Designing a minibinder against a phage tail fiber protein

The most distinctive residue of this site is a lysine, a positive charge on a strand whose surroundings are largely apolar or uncharged. Any binder that covers the site has to give that charge a partner while also covering the greasy surface around it. The target is a phage tail fiber protein from Nocardiopsis, and the sequence shown may be only one domain of it. The binder is a minibinder of 67 residues. Every structure here is a computed model, and every verdict on binding is a prediction drawn from such a model, not a measurement.

Target sequence: MTNFVADFFDPMLDTGAETAVSASLHTSLPDSRGSAEVDGGAYSRQSVTWSDASGGTLTASSGVTFSVPSDTTVSHIGFWGSGGTWKGSARLNEPQPFPSSGTLTIDPLTISLENAE

Starting binder sequence: SVTLIMHPEFVEFVSEDEFEELEEEYEAEYNESNGVYLFEDEDGRNFLAVYDEDLGGYNIYELRFSQ

Here is the predicted structure of the unmutated complex.
């Protein structure tokens, strides 16, 4: 358990989390190598840029939009560093089904650094 | 919209001598705003090192997504 105040995290978010330079979509929980990534159609990973952290929260400068192939249900978003290094994933609040191809926009995209429970 | 939660998860305590080796190996960056070192290992995992005055060394945490 840690008990840091929220603004303690802002320099760490700016230095550490901003190393995540692209995002990906996944159809199930990825492993430590970024498994289960969406593939096909016009899908590709999308670049992410970040605004300065504030109040323990880092926000992408703009929304991130993906092309999603048909017959695909997106459940997770993943993050990658320069050179393709896997950074981690998070579960979407709700799975997003695409019976027909379409687009998925994540806006806003935020990372919050919080004390561990 | 999507909000991801990251947590600093404790990894280990290292002595000052042990941290000096980590600092050199991973080119740890000191942040003057909060007095904490940040570094990334060869697998792309991000860590912070927080000095513990009582123990005379550093508590190492990994920044991990929790959801």
């Amino acid at each position: 358990m840690t008990n840091f105040v929220a603004d303690f995290f802002d320099p760490m978010l700016d230095t550490g989390a901003e190393t995540a330079v692209s995002a990906s979509l996944h159809t199930s929980l990825p492993d430590s190598r970024g498994s289960a990534e969406v593939d096909g159609g016009a899908y590709s990973r999308q670049s992410v840029t970040w605004s300065d952290a504030s109040g323990g929260t880092l926000t992408a400068s703009s929304g991130v939009t993906f092309s999603v192939p048909s017959d695909t249900t997106v459940s997770h978003i993943g993050f990658w560093g320069s050179g393709g290094t896997w950074k981690g994933s998070a579960r979407l609040n709700e799975p997003q089904p695409f019976p027909s191809s379409g687009t998925l926009t994540i806006d806003p995209l935020t990372i919050s650094l919080e004390n561990a429970e | 919209s999507v909000t991801l939660i990251m947590h600093p998860e404790f990894v280990e305590f290292v002595s000052e001598d042990e941290f000096e080796e980590l600092e050199e190996e991973y080119e740890a960056e000191y942040n003057e705003s909060n007095g904490v070192y940040l570094f990334e290992d060869e697998d792309g995992r991000n860590f912070l090192a927080v000095y513990d005055e009582d123990l005379g060394g550093y508590n190492i945490y990994e920044l991990r997504f929790s959801q």

The lysine is target Lys87. In the starting design, binder Glu40 forms a salt bridge with it, and the backbone of binder Gly44 hydrogen-bonds to it. Elsewhere, the binder's first strand, around Val2 to Pro8, runs alongside the target strand from Leu109 to Glu114 and pairs with it backbone to backbone. The middle strands of the binder lie over a helical patch of the target that includes Phe8, Pro11, Met12 and Thr15. Each variant below is compared with the running best, which at first is the starting design.

The first variant is Ser1Trp, in the loop at the start of the binder, and it is predicted to impair binding. Ser1 rests against target Pro108. The model gives Trp1 no dependable position, so no contact can be credited to it. A likely reason is size: a large aromatic side chain finds no settled place here. The starting design remains the running best.

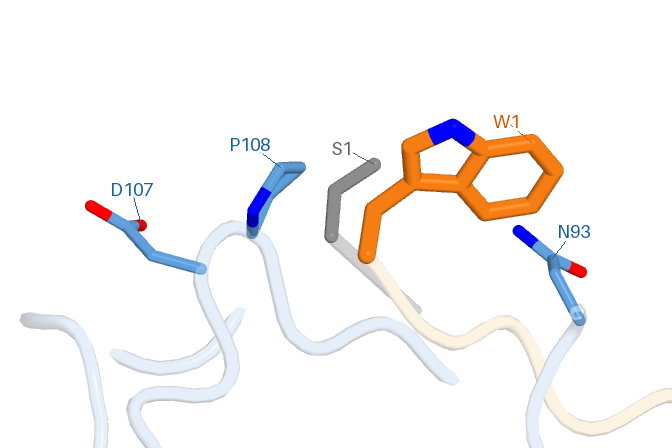
Close-up of Ser1Trp, with the old side chain in gray, the new one in orange and target residues Asn93, Asp107 and Pro108 in blue. Dashes in these pictures mark polar contacts in a single prediction; only those that persist from model to model count as bonds in the text.

The next variant joins two mutations on neighboring strands, Asn31Ile + Leu38Phe, and it scores above the starting design. Asn31 touches target Pro11 only; Ile31 reaches Pro11, Met12 and Thr15. Leu38 touches Thr15; Phe38 covers Thr15, Gly16 and Thr19. Elsewhere, binder Asn46 gains hydrogen bonds to Thr19 and Lys87, while Val36 loses its contact with Met12. The gain probably reflects more apolar surface over the helical patch, but the two mutations are not separated, so neither can claim it. Both are carried forward in the new running best.

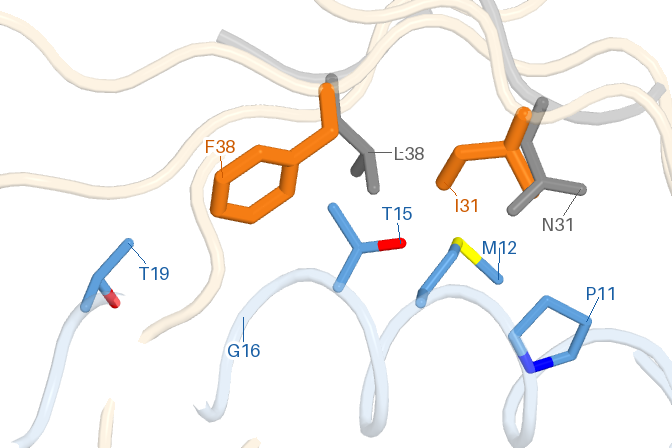
Close-up of Leu38Phe + Asn31Ile, with target residues Pro11, Met12, Thr15, Gly16 and Thr19.

With Leu63Phe, on the binder's last strand, predicted binding is reduced. Leu63 packs against target Leu113, an apolar pair. Phe63 is just as apolar but larger, and its placement in the model is uncertain. The inference is that this spot has limited room for a ring. The running best keeps Leu63.

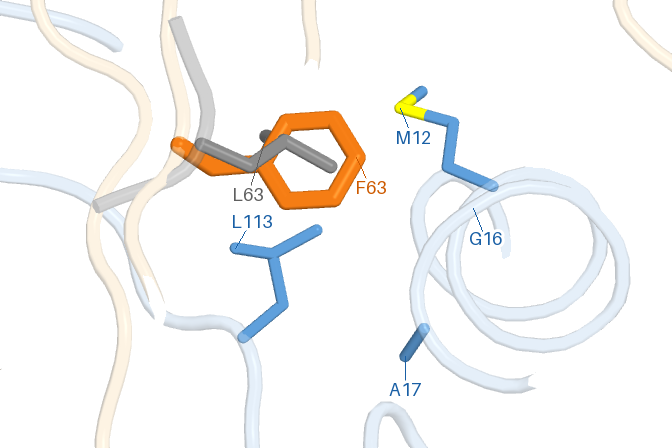
Close-up of Leu63Phe, with target residues Met12, Gly16, Ala17 and Leu113.

Asn34His changes a loop residue that faces the target's helical patch, and the model ranks it below the running best. The side chain of Asn34 hydrogen-bonds to the backbone of target Phe8 and also touches Phe8 and Pro11. His34 keeps both of those contacts but not the hydrogen bond. Around it, Ile31 loses Thr15, Phe38 loses Thr19, and Asn46 loses its hydrogen bond to Thr19. The missing polar link to Phe8 is a plausible cause, though these neighboring losses may contribute. Asn34 stays.

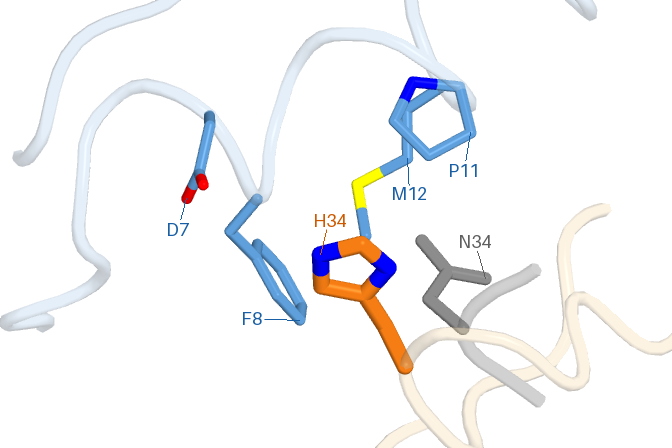
Close-up of Asn34His, with target residues Asp7, Phe8, Pro11 and Met12.

Leu4Glu + Glu29Gln is predicted to be deleterious. Leu4 lies in the first strand, where its side chain packs on target Phe79, Ala90 and Ile111 while its backbone pairs with Thr110 and Ser112. Glu29 has no listed contact with the target; it sits near another negative residue of the binder, Glu18. Neither new side chain is placed with confidence. A charge pointed at such an apolar pocket would be expected to cost binding, which makes Leu4Glu the likelier culprit, but the pair was tried only together. Neither mutation is kept.

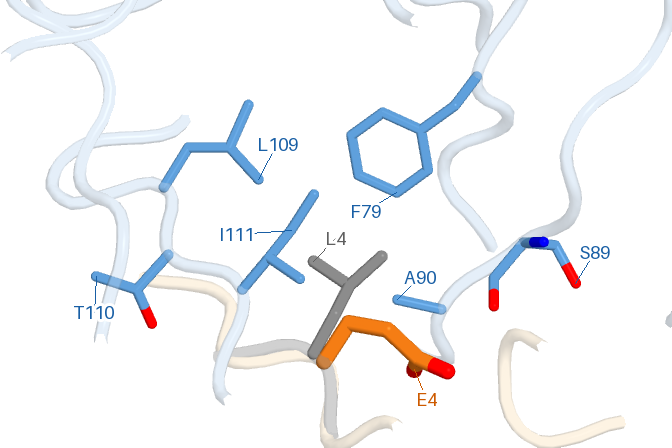
Close-up of Leu4Glu, with target residues Phe79, Ser89, Ala90, Leu109, Thr110 and Ile111.

Ile31Val + Tyr61Ser also scores below the running best. Ile31 covers Pro11, Met12 and Thr15 of the target, and Tyr61, on the last strand, packs on Thr2 and Phe4. Both replacements are smaller, and neither has a reliable position in the model. Lost apolar coverage is a reasonable explanation, but how much each mutation costs cannot be told. Ile31 and Tyr61 remain.

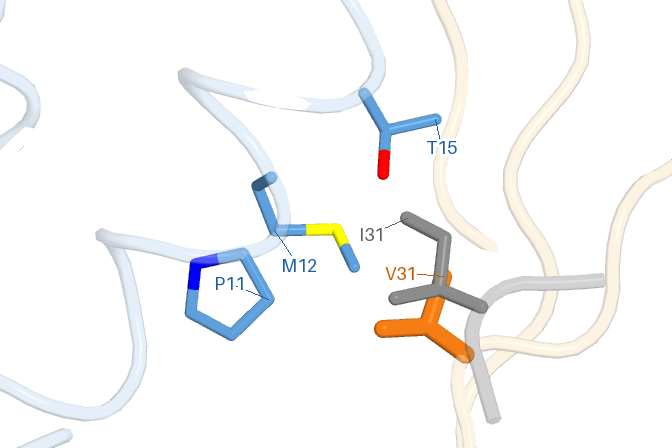
Close-up of Ile31Val, with target residues Pro11, Met12 and Thr15.

Asn46Lys returns to the site's lysine, and it is predicted to impair binding. Asn46 hydrogen-bonds to target Thr19 and Lys87. Lys46 has no confident placement, and it brings a second positive charge toward Lys87. Repulsion between like charges is the probable reason. The running best is unchanged.

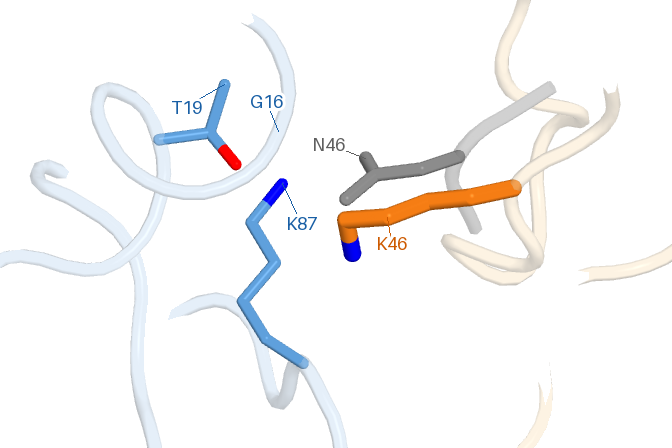
Close-up of Asn46Lys, with target residues Gly16, Thr19 and Lys87.

For Val36Leu + Phe38Met, two adjacent positions in strand 3 of the binder, predicted binding is reduced. Leu36 holds Phe8 and adds Met12. Met38 keeps Thr15 and gains Met12, but gives up Gly16 and Thr19. Nearby, Ile31 lets go of Met12 and Leu63 lets go of Leu113. The losses may outweigh the gains, though the contacts do not settle which mutation is responsible. Val36 and Phe38 are retained.

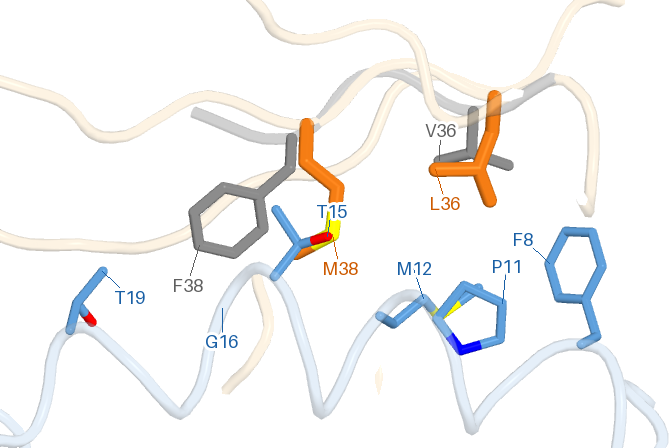
Close-up of Phe38Met + Val36Leu, with target residues Phe8, Pro11, Met12, Thr15, Gly16 and Thr19.

Phe38Tyr tests the same position alone, and predicted binding is about unchanged. Tyr38 still packs on Thr15 and Gly16 but no longer on Thr19. Elsewhere, His7 loses Glu114 and Asn46 loses its hydrogen bond to Thr19. Since Tyr differs from Phe by one hydroxyl group, the preserved aromatic ring may be what holds the prediction level. With no improvement, Phe38 stays.

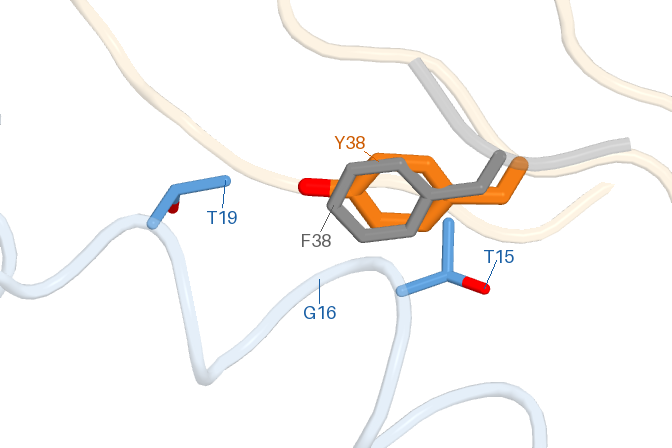
Close-up of Phe38Tyr, with target residues Thr15, Gly16 and Thr19.

Gly44Gln is another change beside Lys87, and here too the variant is predicted to bind less well. Gly44 has no side chain; its backbone makes the hydrogen bond to the lysine. Gln44 is not confidently placed, and that bond is no longer seen. A long side chain probably crowds a place that suits glycine. The mutation is dropped.

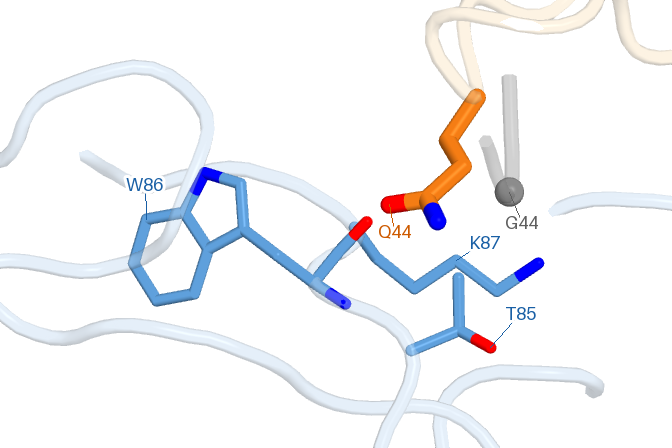
Close-up of Gly44Gln, with target residues Thr85, Trp86 and Lys87.

Asp43Val, one residue earlier in the loop, is predicted to be neutral. Asp43 only grazes Thr85 and Trp86 of the target, and Val43 does the same. Pro8 and Tyr61 both lose contact with Phe4, without a visible penalty. A position that touches so little can probably change from charged to apolar at small cost. Asp43 is kept.

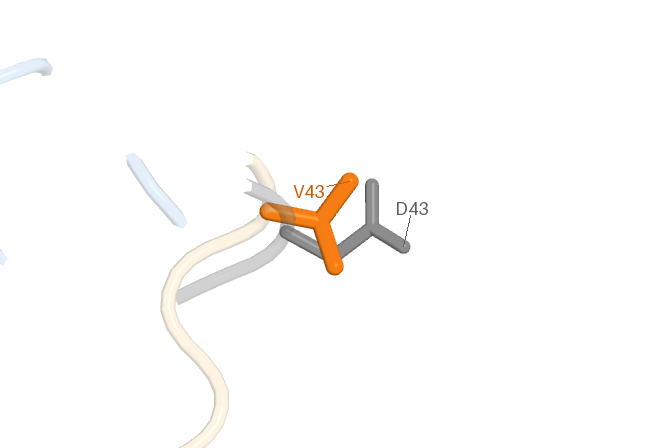
Close-up of Asp43Val, with no target residue near enough to be drawn.

Val2Ile, in the first strand, scores level with the running best. Val2 packs on Ile106 and Leu109, and its backbone bonds to Pro108 and Thr110. Ile2 preserves all of this and adds Ile77 and Leu92. The contacts do not explain why the wider reach brings no predicted gain. Val2 stays in the running best.

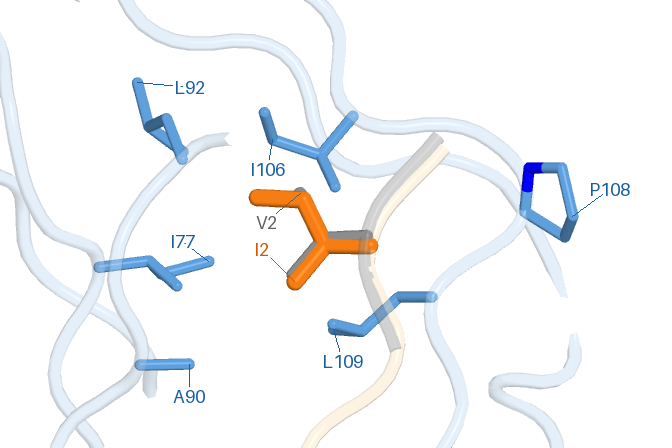
Close-up of Val2Ile, with target residues Ile77, Ala90, Leu92, Ile106, Pro108 and Leu109.

Ile5Leu + Asn34Gln is predicted to be deleterious. Ile5 packs on Glu114 of the target, whereas Leu5 makes only marginal contact with Ser112 and Glu114. Gln34 touches Phe8, Pro11 and Met12 but, like His34 before it, lacks the hydrogen bond to the backbone of Phe8. Losing that bond may again matter, but Ile5Leu could share the blame. Neither mutation goes forward.

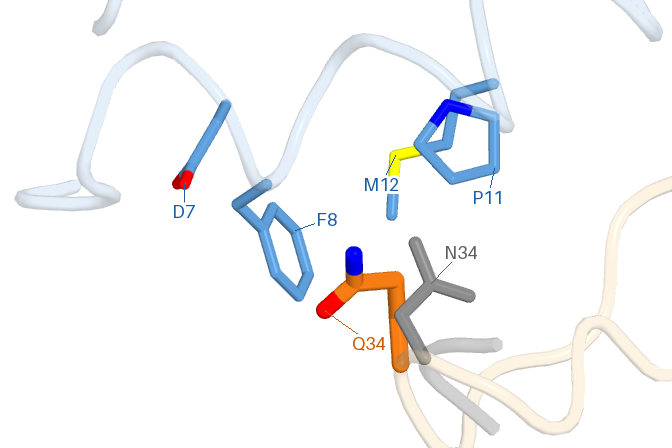
Close-up of Asn34Gln, with target residues Asp7, Phe8, Pro11 and Met12.

Leu4Ala revisits the apolar pocket under the first strand, and it is predicted to improve binding by a large margin. Ala4 still packs on Phe79 and Ile111, gives up Ala90, and keeps the backbone pairing with Thr110 and Ser112. Elsewhere, Val2 gains Leu92, Val36 gains Met12 and Phe65 gains Phe79, while Met6 loses Leu113 and Ile31 loses Met12. A small apolar side chain may simply fit better where Leu was too bulky, although the contacts alone do not account for so large a change. Ala4 enters the running best.

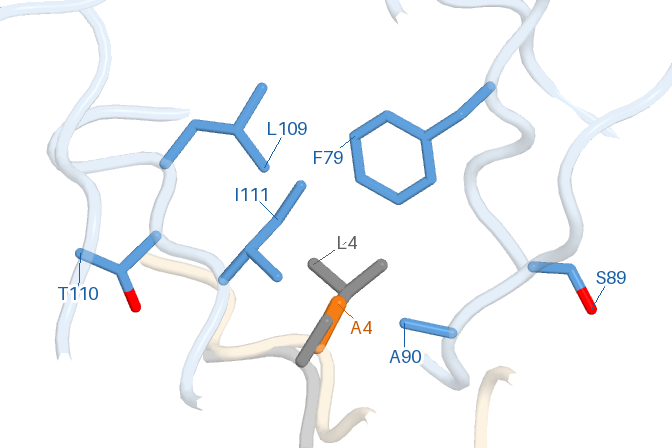
Close-up of Leu4Ala, with target residues Phe79, Ser89, Ala90, Leu109, Thr110 and Ile111.

Pro8Leu, at the end of the same strand, scores far above the running best that carries Ala4. Pro8 touches only Phe4 of the target. Leu8 packs on Phe4, Phe9, Met12 and Leu113. Met6 also regains Leu113, Val50 gains Phe8, and Leu63 gains Gly16. The longer apolar side chain likely covers a greasy cluster that proline leaves mostly exposed. Leu8 is carried forward.

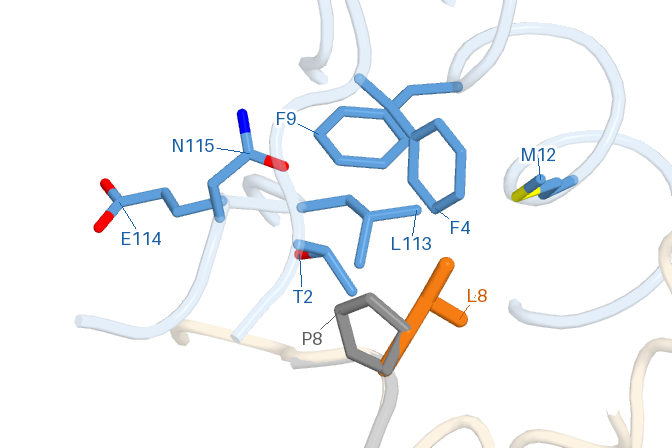
Close-up of Pro8Leu, with target residues Thr2, Phe4, Phe9, Met12, Leu113, Glu114 and Asn115.

Gln67Asn, at the binder's last residue, leaves predicted binding about the same. Gln67 packs on Leu29 and hydrogen-bonds to both the side chain and the backbone of Ser89. Asn67 keeps Leu29 and the side-chain bond but loses the one to the backbone. Both residues carry an amide, which may be why the shorter one serves about as well. Gln67 stays.

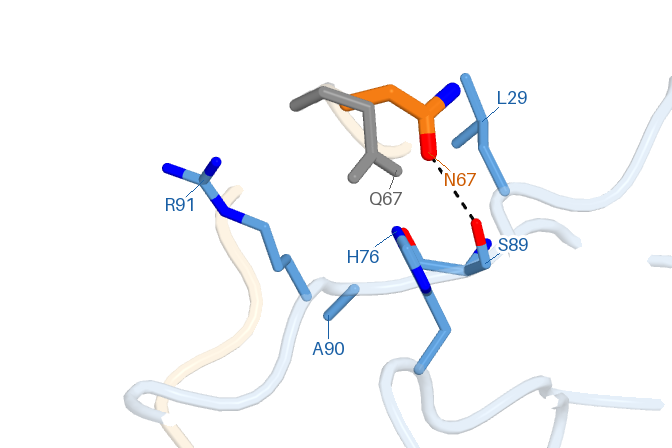
Close-up of Gln67Asn, with target residues Leu29, His76, Ser89, Ala90 and Arg91.

The overall best is therefore the design carrying Asn31Ile, Leu38Phe, Leu4Ala and Pro8Leu, predicted to bind far better than the starting design.

Overall best binder sequence: SVTAIMHLEFVEFVSEDEFEELEEEYEAEYIESNGVYFFEDEDGRNFLAVYDEDLGGYNIYELRFSQ

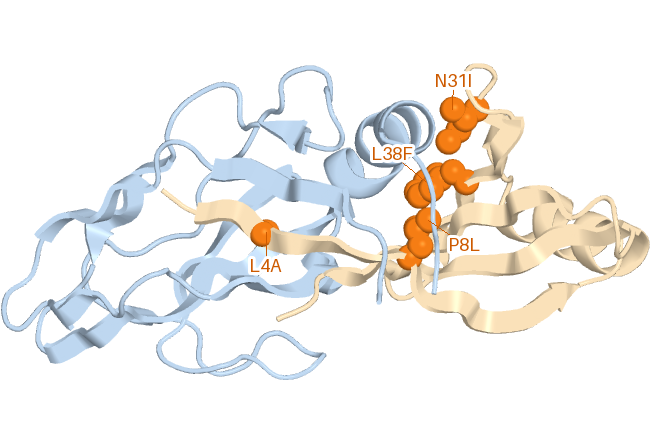
The whole complex, with the target in pale blue, the binder in pale orange and the side chains that differ from the start as orange spheres.

What does this target want from a binder? Along the first strand, the predictions favor a small apolar residue at position 4, against Phe79 and Ile111, and a longer apolar one at position 8, among Phe4, Phe9, Met12 and Leu113. Position 2 accepts Val or Ile. Over the helical patch, they favor Ile31 with Phe38, though the two were introduced together; Tyr38 does about as well as Phe38. Asn34 appears valuable for its bond to the backbone of Phe8, and Leu63 is preferred to Phe. Around Lys87, Glu40 offers the opposite charge, Asn46 a polar partner and Gly44 an open backbone. The things to avoid are a positive charge at position 46, a long side chain at 44 and a bulky aromatic at position 1. A charge at position 4 also looks unwise, though it was tried only alongside another mutation. Positions 43 and 67 tolerate the changes tried, so they offer some freedom but little predicted gain.